Substitutions in a minibinder against the kinase RsbW

The target is the bacterial serine/threonine-protein kinase RsbW.

Target sequence: MQSIDLSIASRLELVYLLGLAVRGVCQGLPLSRDEADALELATCEAANNSIKHAYKGRPDGMVRVTLVVDGTGLVICVQDQGEPLKDRTKLTNDLAVAQSLEDLPEGGMGLYLIRTAADSVGYKAGNPNNVLVIRKAFGKASE

Starting binder sequence: MEEELEEFFEEFEKKGAKKLKIPREEMEEYAKAFDKLAEKKKNYLSVVFRLYRRLMKLAKRLGAEEVIIYLSPDAPILVIFKIGDKEVELEGV

Computed backbone of the complex, before any changes:
């Protein structure tokens, strides 16, 4: 089991660096280009959510991204120490599979992008860390 | 199209706020153009163009009728998918 840990200050202009790191790791993994791009976007969206909602735009927080790799898949953990996600109905603790887009509520695109990039998504509000977990298995056919 | 998009983003840097409207029938062509531009750039724009490529593919999959990209020097980047009477937005892309 191999891992890398990255962090940025809670500033939106730094989020793309997390995307580059995820993409760099994905290029060495058995993932299609589309899967890697989706995970890059999902990570950026998760970090944006932490900055905008958990930290309320304050720049003095930290967003931490941990990538964990083994022979079966990739796990991406996005952590913050801000205010936890208030409305968790869009992110049940047991989100398993992305659903059809016809049911997407207004303003829910960010969570939808995260859900569709992964085989499963979890969220744990913490004391002190909020953790969003994105899991992707290797070897699945992708479209 | 690649040169036109390159000029669009260069003009944004010079002139400030810009809006790019992409109708459904052009989304695939724009996705290909963003992909090629991402390969040419060696800076943060490569990430931006890759994300826009992905957003074009998602908008097409979602059945969006139009994608609107708002660029402003004083505000986060805003992307809007128009689906019927709904607008679904993504800020800070």
């Amino acid at each position: 089991m191999q891992s890398i840990d990255l962090s940025i200050a809670s500033r939106l202009e730094l989020v793309y660096l997390l995307g580059l790191a995820v993409r760099g790791v994905c290029q060495g993994l058995p993932l299609s280009r589309d899967e890697a791009d989706a995970l890059e976007l999902a990570t950026c969206e998760a970090a944006n959510n932490s900055i905008k909602h958990a930290y309320k735009g304050r720049p003095d927080g930290m967003v931490r991204v941990t990538l964990v790799v083994d022979g079966t898949g990739l796990v991406i953990c996005v952590q913050d120490q801000g205010e936890p996600l208030k409305d968790r109905t869009k992110l049940t603790n047991d989100l398993a599979v992305a659903q059809s887009l016809e049911d997407l509520p207004e303003g829910g695109m960010g969570l939808y992008l995260i859900r569709t990039a992964a085989d499963s998504v979890g969220y744990k509000a913490g004391n002190p860390n909020n953790v969003l977990v994105i899991r992707k298995a290797f070897g699945k056919a992708s479209e | 199209m690649e040169e036109e998009l390159e000029e669009f983003f260069e003009e944004f840097e010079k002139k400030g706020a810009k809006k790019l409207k992409i109708p459904r029938e052009e989304m695939e062509e724009y996705a290909k153009a963003f992909d090629k531009l991402a390969e040419k750039k060696k800076n943060y724009l490569s990430v931006v163009f890759r994300l826009y490529r992905r957003l074009m593919k998602l908008a097409k999959r979602l059945g969006a009728e139009e994608v609107i990209i708002y660029l402003s020097p004083d505000a986060p980047i805003l992307v809007i998918f128009k689906i019927g009477d709904k607008e679904v937005e993504l800020e800070g892309v």

Every structure and effect described here is computed, and none has been confirmed by experiment.

Round 1. Arg50Tyr, in the binder's third helix, makes predicted binding much weaker than in the starting design, our first incumbent. The arginine forms a salt bridge with target Glu40 and lies against target Asp37 and Arg23, despite sharing the latter's charge. The variant cannot be placed reliably, but a rigid, neutral ring is presumably a poor replacement for a flexible cation between two carboxylates.

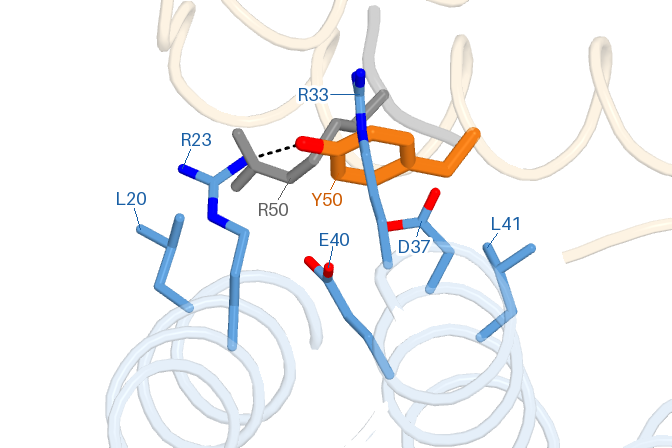
Arg50Tyr near target Arg23, Asp37 and Glu40, with the old side chain in gray, the new one in orange and target residues in blue. Here and below, any dashes link polar atoms that lie close in one sampled model; the discussion ignores those that don't recur across predictions.

Round 2. With Arg50Gln and Leu62Trp together, predicted affinity falls sharply. Glutamine cannot make the salt bridge to target Glu40, and tryptophan adds considerable bulk farther along the same helix, where the leucine touches target Leu101. No dependable binding mode emerges, and either substitution could be responsible.

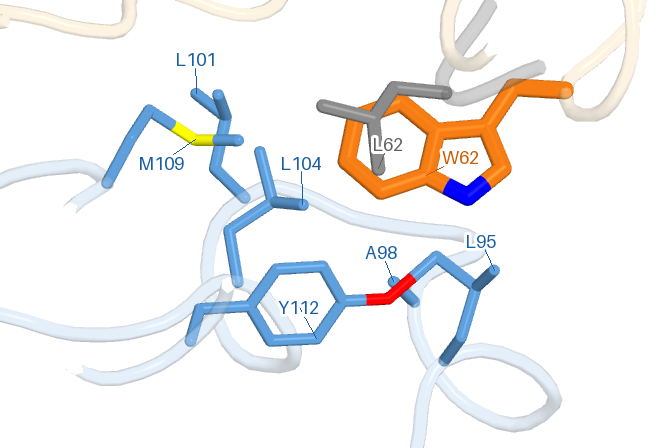
Leu62Trp with target Ala98, Leu101, Met109 and Tyr112.

Round 3. The pair Glu87Ser and Leu90Gln, in the binder's fourth strand, is predicted to be harmful. The glutamate only grazes target Glu106, whereas the leucine rests on target Met109 and Leu113. I suspect the cost comes from putting an amide on that hydrophobic surface, though the variant's placement is uncertain and neither change is tested alone.

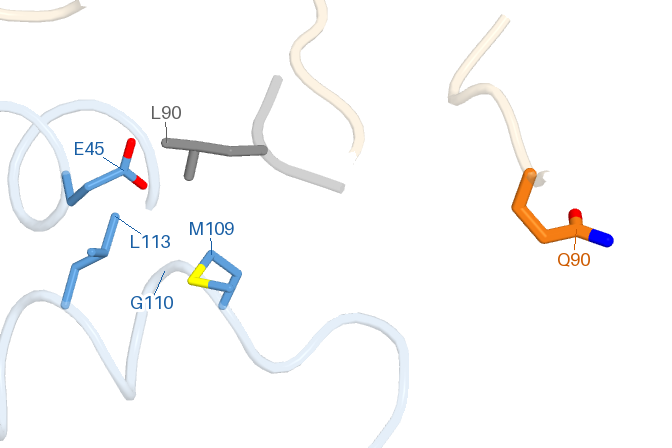
Leu90Gln near target Met109 and Leu113, with the variant superposed on the earlier design's pose.

Round 4. Predicted binding is far weaker with Val47Tyr and Arg50Tyr. The binder's Val47 sits against target Leu20 and Glu40, one helical turn from its Arg50. There is no trustworthy arrangement in which to inspect the new rings, and since Arg50Tyr is already very costly alone, we learn little about position 47.

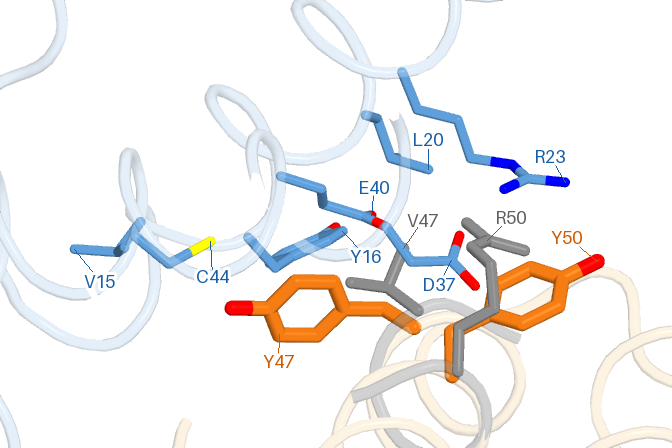
Val47Tyr and Arg50Tyr near target Leu20, Arg23 and Glu40, with the variant overlaid on the earlier design's pose.

Round 5. Arg50Asp brings a large fall in predicted affinity, again with no well-defined complex. Reversing the charge might suit target Arg23, but it gives up the salt bridge and would put a carboxylate near target Asp37 and Glu40. Taken with the tyrosine result, this suggests that the acidic residues set the preference here.

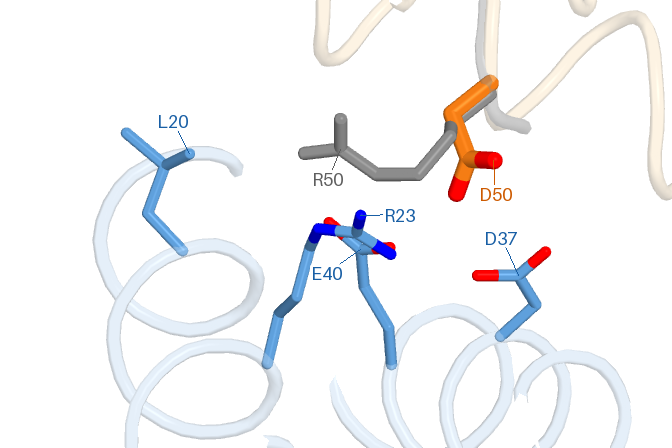
Arg50Asp near target Arg23, Asp37 and Glu40, with the variant placed on the earlier design's pose.

Round 6. Combining Tyr44Phe and Arg54Ala, both in the binder's third helix, is predicted to be very harmful. Phenylalanine keeps the ring that meets target Tyr16, while alanine removes most of a side chain that lies across target Ala38 and Leu41. The truncation looks the likelier cause, but the two are not separated and the variant has no reliable pose.

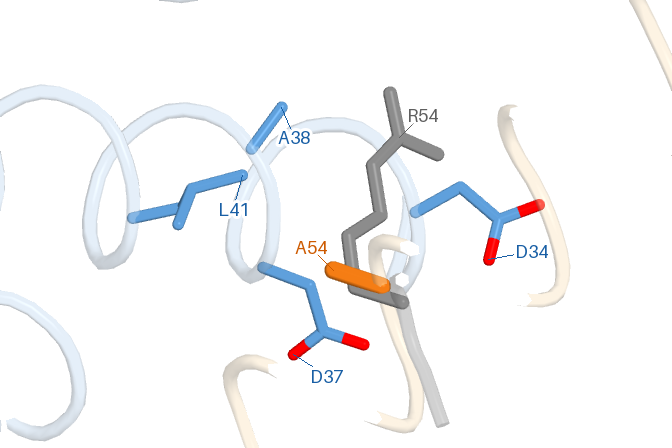
Arg54Ala with target Asp34, Asp37, Ala38 and Leu41.

Round 7. Arg50Asp with Lys86Tyr gives much weaker predicted binding. The lysine, in the binder's fourth strand, hydrogen-bonds to the backbone of target Leu104. Whether tyrosine could stand in for it remains open, because the complex is poorly determined and Arg50Asp causes a large loss by itself. The starting design is still the incumbent.

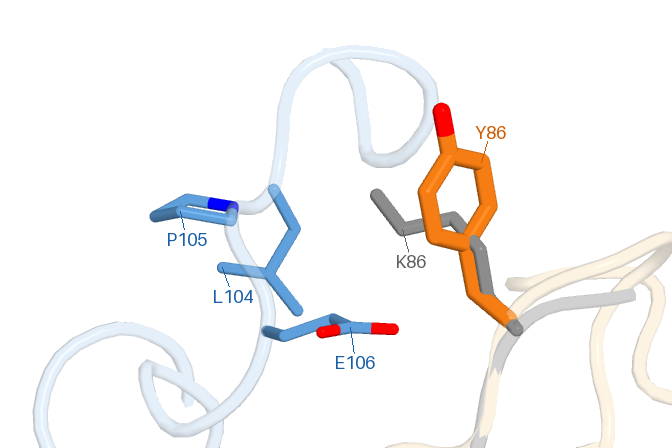
Lys86Tyr near target Leu104, Pro105 and Glu106, with the variant superposed on the earlier design's pose.

Round 8. Gly92Phe, in the binder's fourth strand, is predicted to be harmless but brings no clear gain. The glycine's backbone hydrogen bond to target Asn48 gives way to ring contacts with target Glu45 and Leu113, and binder Leu62 picks up target Gln99. There seems to be room for a side chain, with the new packing perhaps just paying for the lost bond. The incumbent stays.

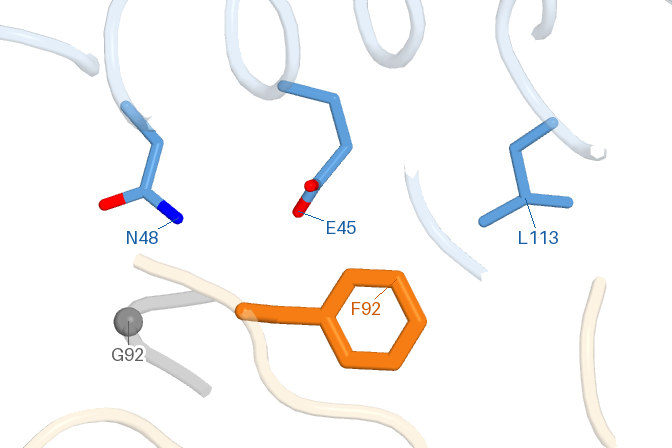
Gly92Phe with target Glu45, Asn48 and Leu113.

Round 9. With Gly92Gln, predicted affinity rises substantially. Where glycine offers only its backbone to target Asn48, glutamine hydrogen-bonds to both Asn48 and Glu45 of the target. Elsewhere, binder Leu55 gains contact with target Leu113, and binder Val93 with target Leu12. An amide can both donate and accept hydrogen bonds, which may explain why it suits this polar patch better than phenylalanine. This variant becomes the incumbent.

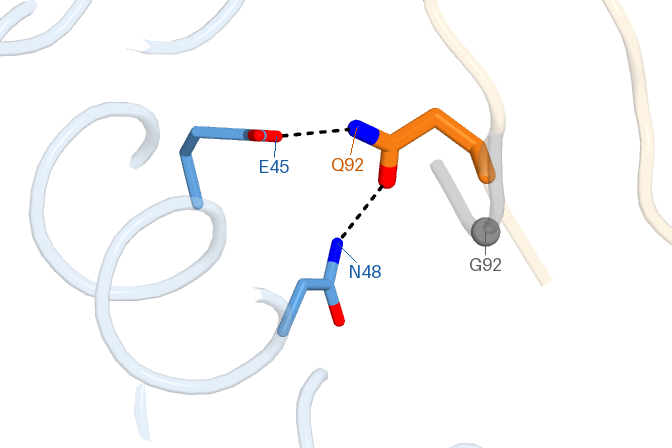
Gly92Gln with target Glu45 and Asn48.

Round 10. Predicted binding is weaker with Tyr44Lys. The lysine still touches target Tyr16, but a flexible, charged chain probably covers that ring less well than another aromatic does. Farther along the helix, binder Leu55 loses target Leu113 while binder Leu58 gains target Met109, so the seating may also shift a little.

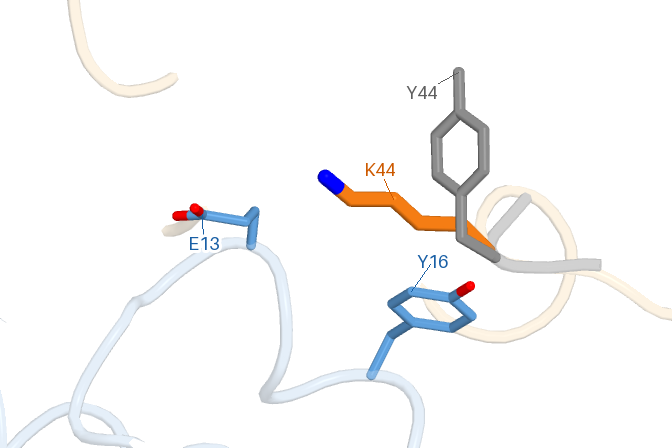
Tyr44Lys with target Glu13 and Tyr16.

Round 11. Phe81Tyr and Val93Ile together lower predicted affinity. The phenylalanine, in the binder's third strand, packs against target Leu101 and Met109, but tyrosine holds no consistent contact. At loop position 93, firm contact with target Leu12 becomes a light brush with target Leu12, Glu45 and Asn48. Binder Leu55 and Leu58 also lose target Leu113 and Tyr112, respectively, and binder Leu62 loses a backbone hydrogen bond to target Leu101. The loosening is widespread, and this round cannot assign it to either change.

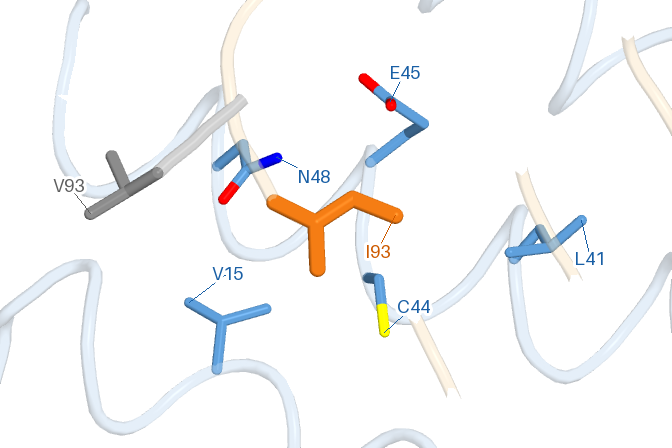
Val93Ile near target Cys44, Glu45 and Asn48, with the old binder superposed on the new pose.

Round 12. Asn43Gly with Arg61Val makes predicted binding much stronger. Position 43, in the loop before the binder's third helix, goes from grazing target Tyr16 to grazing both Tyr16 and Leu20. Position 61, within that helix, trades a hydrogen bond to target Tyr112 for glancing contact with target Gln99 and Tyr112. These local changes hardly explain the gain. However, binder Leu58 and Leu62 both acquire target Met109, so the smaller residues may let the helix settle more snugly. Neither substitution can be credited alone, and both join Gln92 in the new incumbent.

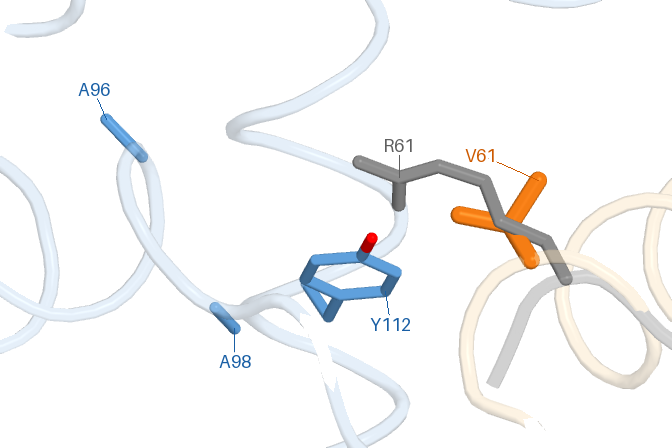
Arg61Val with target Ala96, Ala98 and Tyr112.

Round 13. Predicted affinity falls steeply with Arg53Lys and Arg54Met. At binder position 53, the salt bridge moves from target Asp34 to Asp37, with target Arg33 still nearby. At 54, methionine keeps target Ala38 and Leu41 and adds Asp37, but loses the arginine's contact with target Leu113 and hydrogen bond to Thr116. Binder Arg50 gains packing against target Glu40, while binder Val93 leaves target Leu12. Since lysine preserves the charge, the loss of Arg54's reach and polar tip is the more plausible cause.

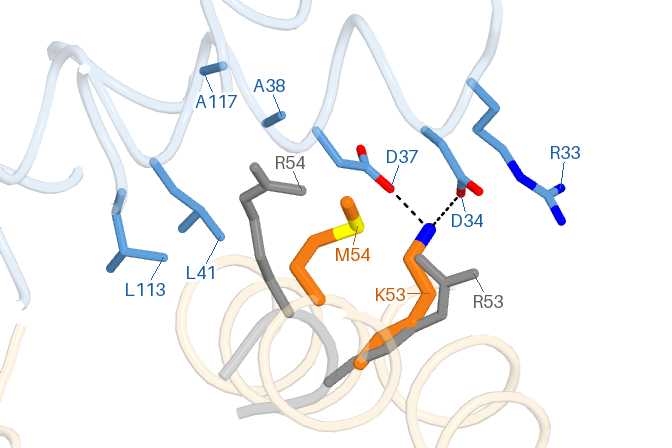
Arg53Lys and Arg54Met with target Arg33, Asp34, Asp37, Ala38, Leu41 and Leu113.

Round 14. Tyr44Lys paired with Phe81Tyr is predicted to be harmful. Binder position 44 still meets target Tyr16, and position 81 this time retains target Leu101 and Met109, so the contacts do not explain the decline. Tyr44Lys is unfavorable alone in round 10 and could account for it without any contribution from the new hydroxyl.

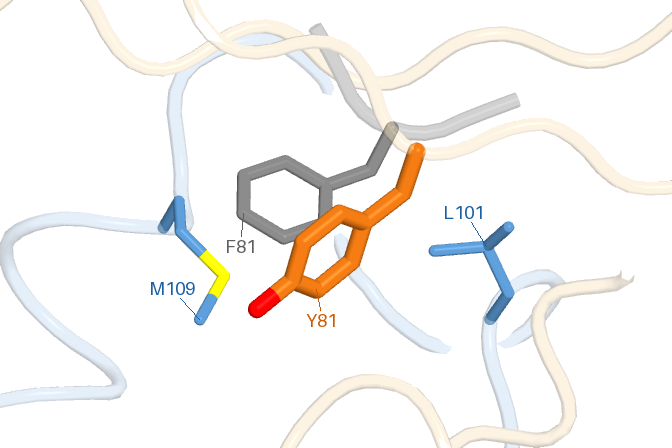
Phe81Tyr with target Leu101 and Met109.

Round 15. With Arg54Met and Phe81Tyr, predicted binding is far weaker. The tyrosine keeps target Leu101 and Met109, but methionine touches only target Asp37 and Ala38, giving up Leu41, Leu113 and the hydrogen bond to Thr116. Every variant lacking binder Arg54 suffers a large loss, which points to that arginine, although each also carries a second substitution.

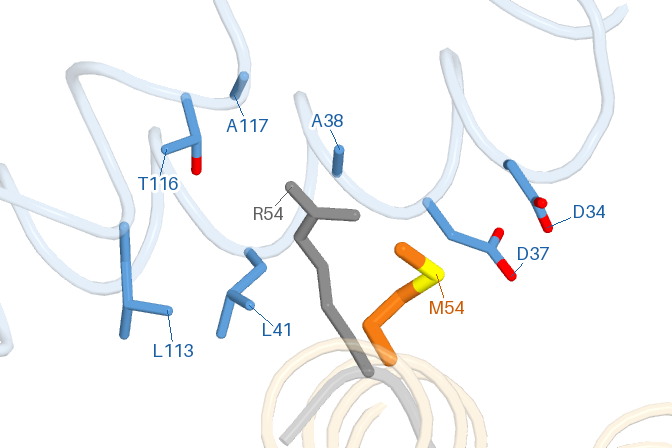
Arg54Met with target Asp37, Ala38, Leu41, Leu113 and Thr116.

Round 16. Leu55Phe, in the binder's third helix, causes a large drop in predicted affinity. Leucine sits against target Leu113, yet the bigger phenylalanine scarcely reaches it. Binder Leu58 also loses target Met109, and a new contact between binder Lys86 and target Leu101 does not compensate. The ring probably fits poorly and disturbs the neighboring packing, so hydrophobicity alone seems insufficient.

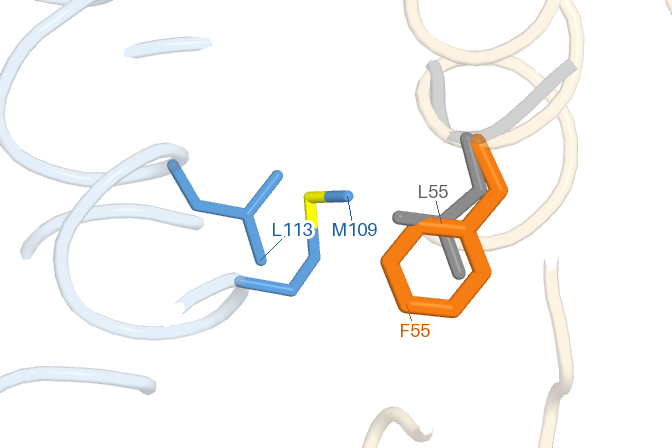
Leu55Phe with target Met109 and Leu113.

Round 17. Leu71Phe leaves predicted binding essentially unchanged. The position is in the binder's second strand, and neither side chain makes lasting contact with the target, which fits the lack of effect. The substitution is not carried forward.

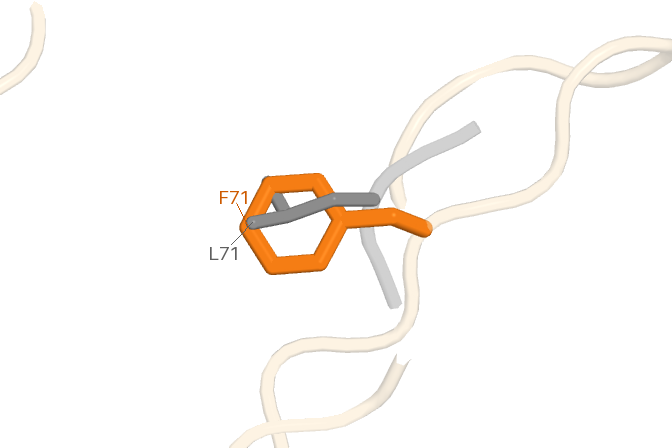
Leu71Phe, with no target residue close enough to be drawn.

Round 18. Predicted affinity falls with Phe81Val. Valine still touches target Leu101 and Met109, and binder Lys86 gains contact with that same leucine. With the partners preserved, my inference is that the small, branched side chain fills the space between them less completely than the phenyl ring.

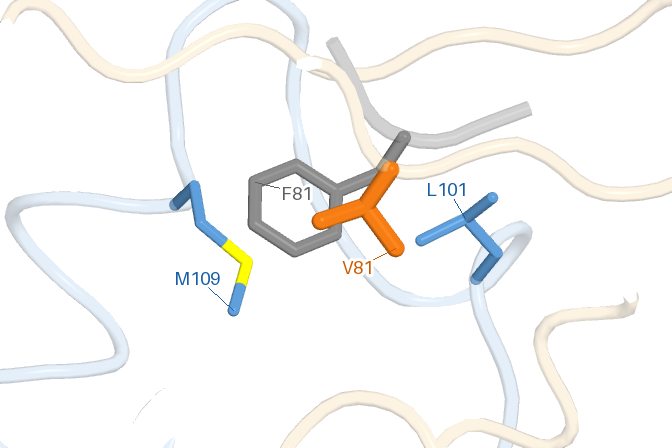
Phe81Val with target Leu101 and Met109.

Round 19. Val93Ile alone is predicted to be harmless, with no clear benefit, and the incumbent stands. This binder loop residue exchanges target Leu12 for target Val15 and Cys44, apparently an even trade of nonpolar contacts. That makes Phe81Tyr the likelier source of the loss in round 11, though the background has changed since then.

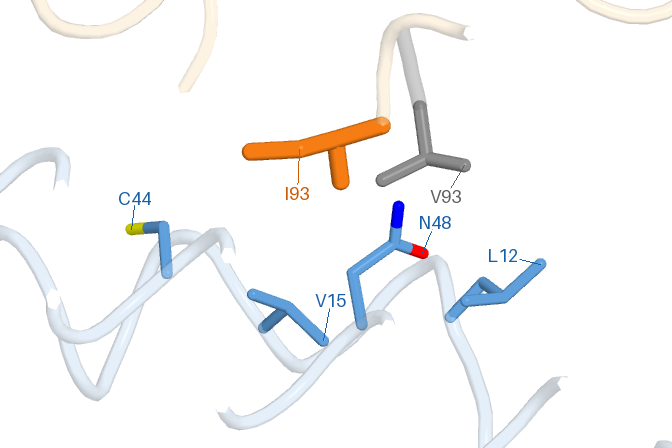
Val93Ile with target Leu12, Val15, Cys44 and Asn48.

The best design is the incumbent from round 12, carrying Asn43Gly, Arg61Val and Gly92Gln. Its modelled interface is confidently placed, and its predicted binding is much stronger than that of the start.

Final binder sequence: MEEELEEFFEEFEKKGAKKLKIPREEMEEYAKAFDKLAEKKKGYLSVVFRLYRRLMKLAKVLGAEEVIIYLSPDAPILVIFKIGDKEVELEQV

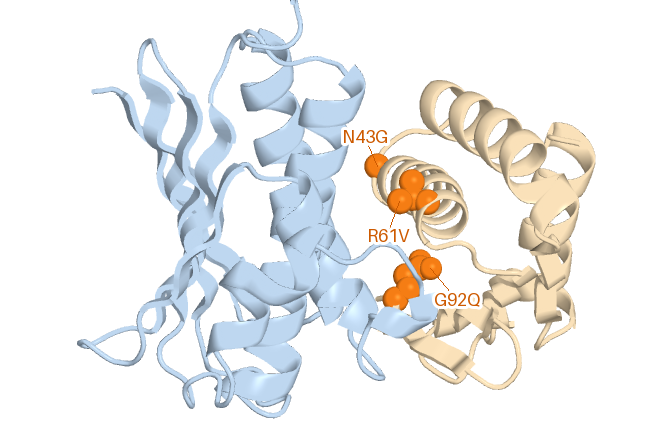
The whole final complex, with the target in pale blue, the binder in pale orange and side chains that differ from the start as orange spheres.

Against RsbW, the predictions favor a helix that presents positive charge to the target's acidic Asp34, Asp37 and Glu40. Binder Arg50 pairs with target Glu40, and binder Arg53 and Lys57 with target Asp34. Binder Arg54 appears to need both its length and its polar tip, crossing target Ala38, Leu41 and Leu113 to hydrogen-bond with Thr116. Binder Asp35, Glu39 and Glu91 add salt bridges to target Arg33 and Lys52, though these are untested.

The predictions also favor closely fitted hydrophobic side chains around target Leu101, Met109, Tyr112 and Leu113, supplied by binder Leu55, Leu58, Leu62, Phe81, Val88 and Leu90. An aromatic at binder position 44 suits target Tyr16, and either valine or isoleucine serves at 93. Glutamine is preferred at 92, although its hydrogen bonds from round 9 are not among the final model's contacts. Gly43 and Val61 are favored as a pair.

On the same computed evidence, avoid tyrosine or aspartate at binder position 50, lysine at 44, phenylalanine at 55 and valine at 81. Replacing Arg54, making position 90 polar or adding a hydroxyl at 81 also looks unfavorable, but those warnings rest on paired substitutions and are less certain.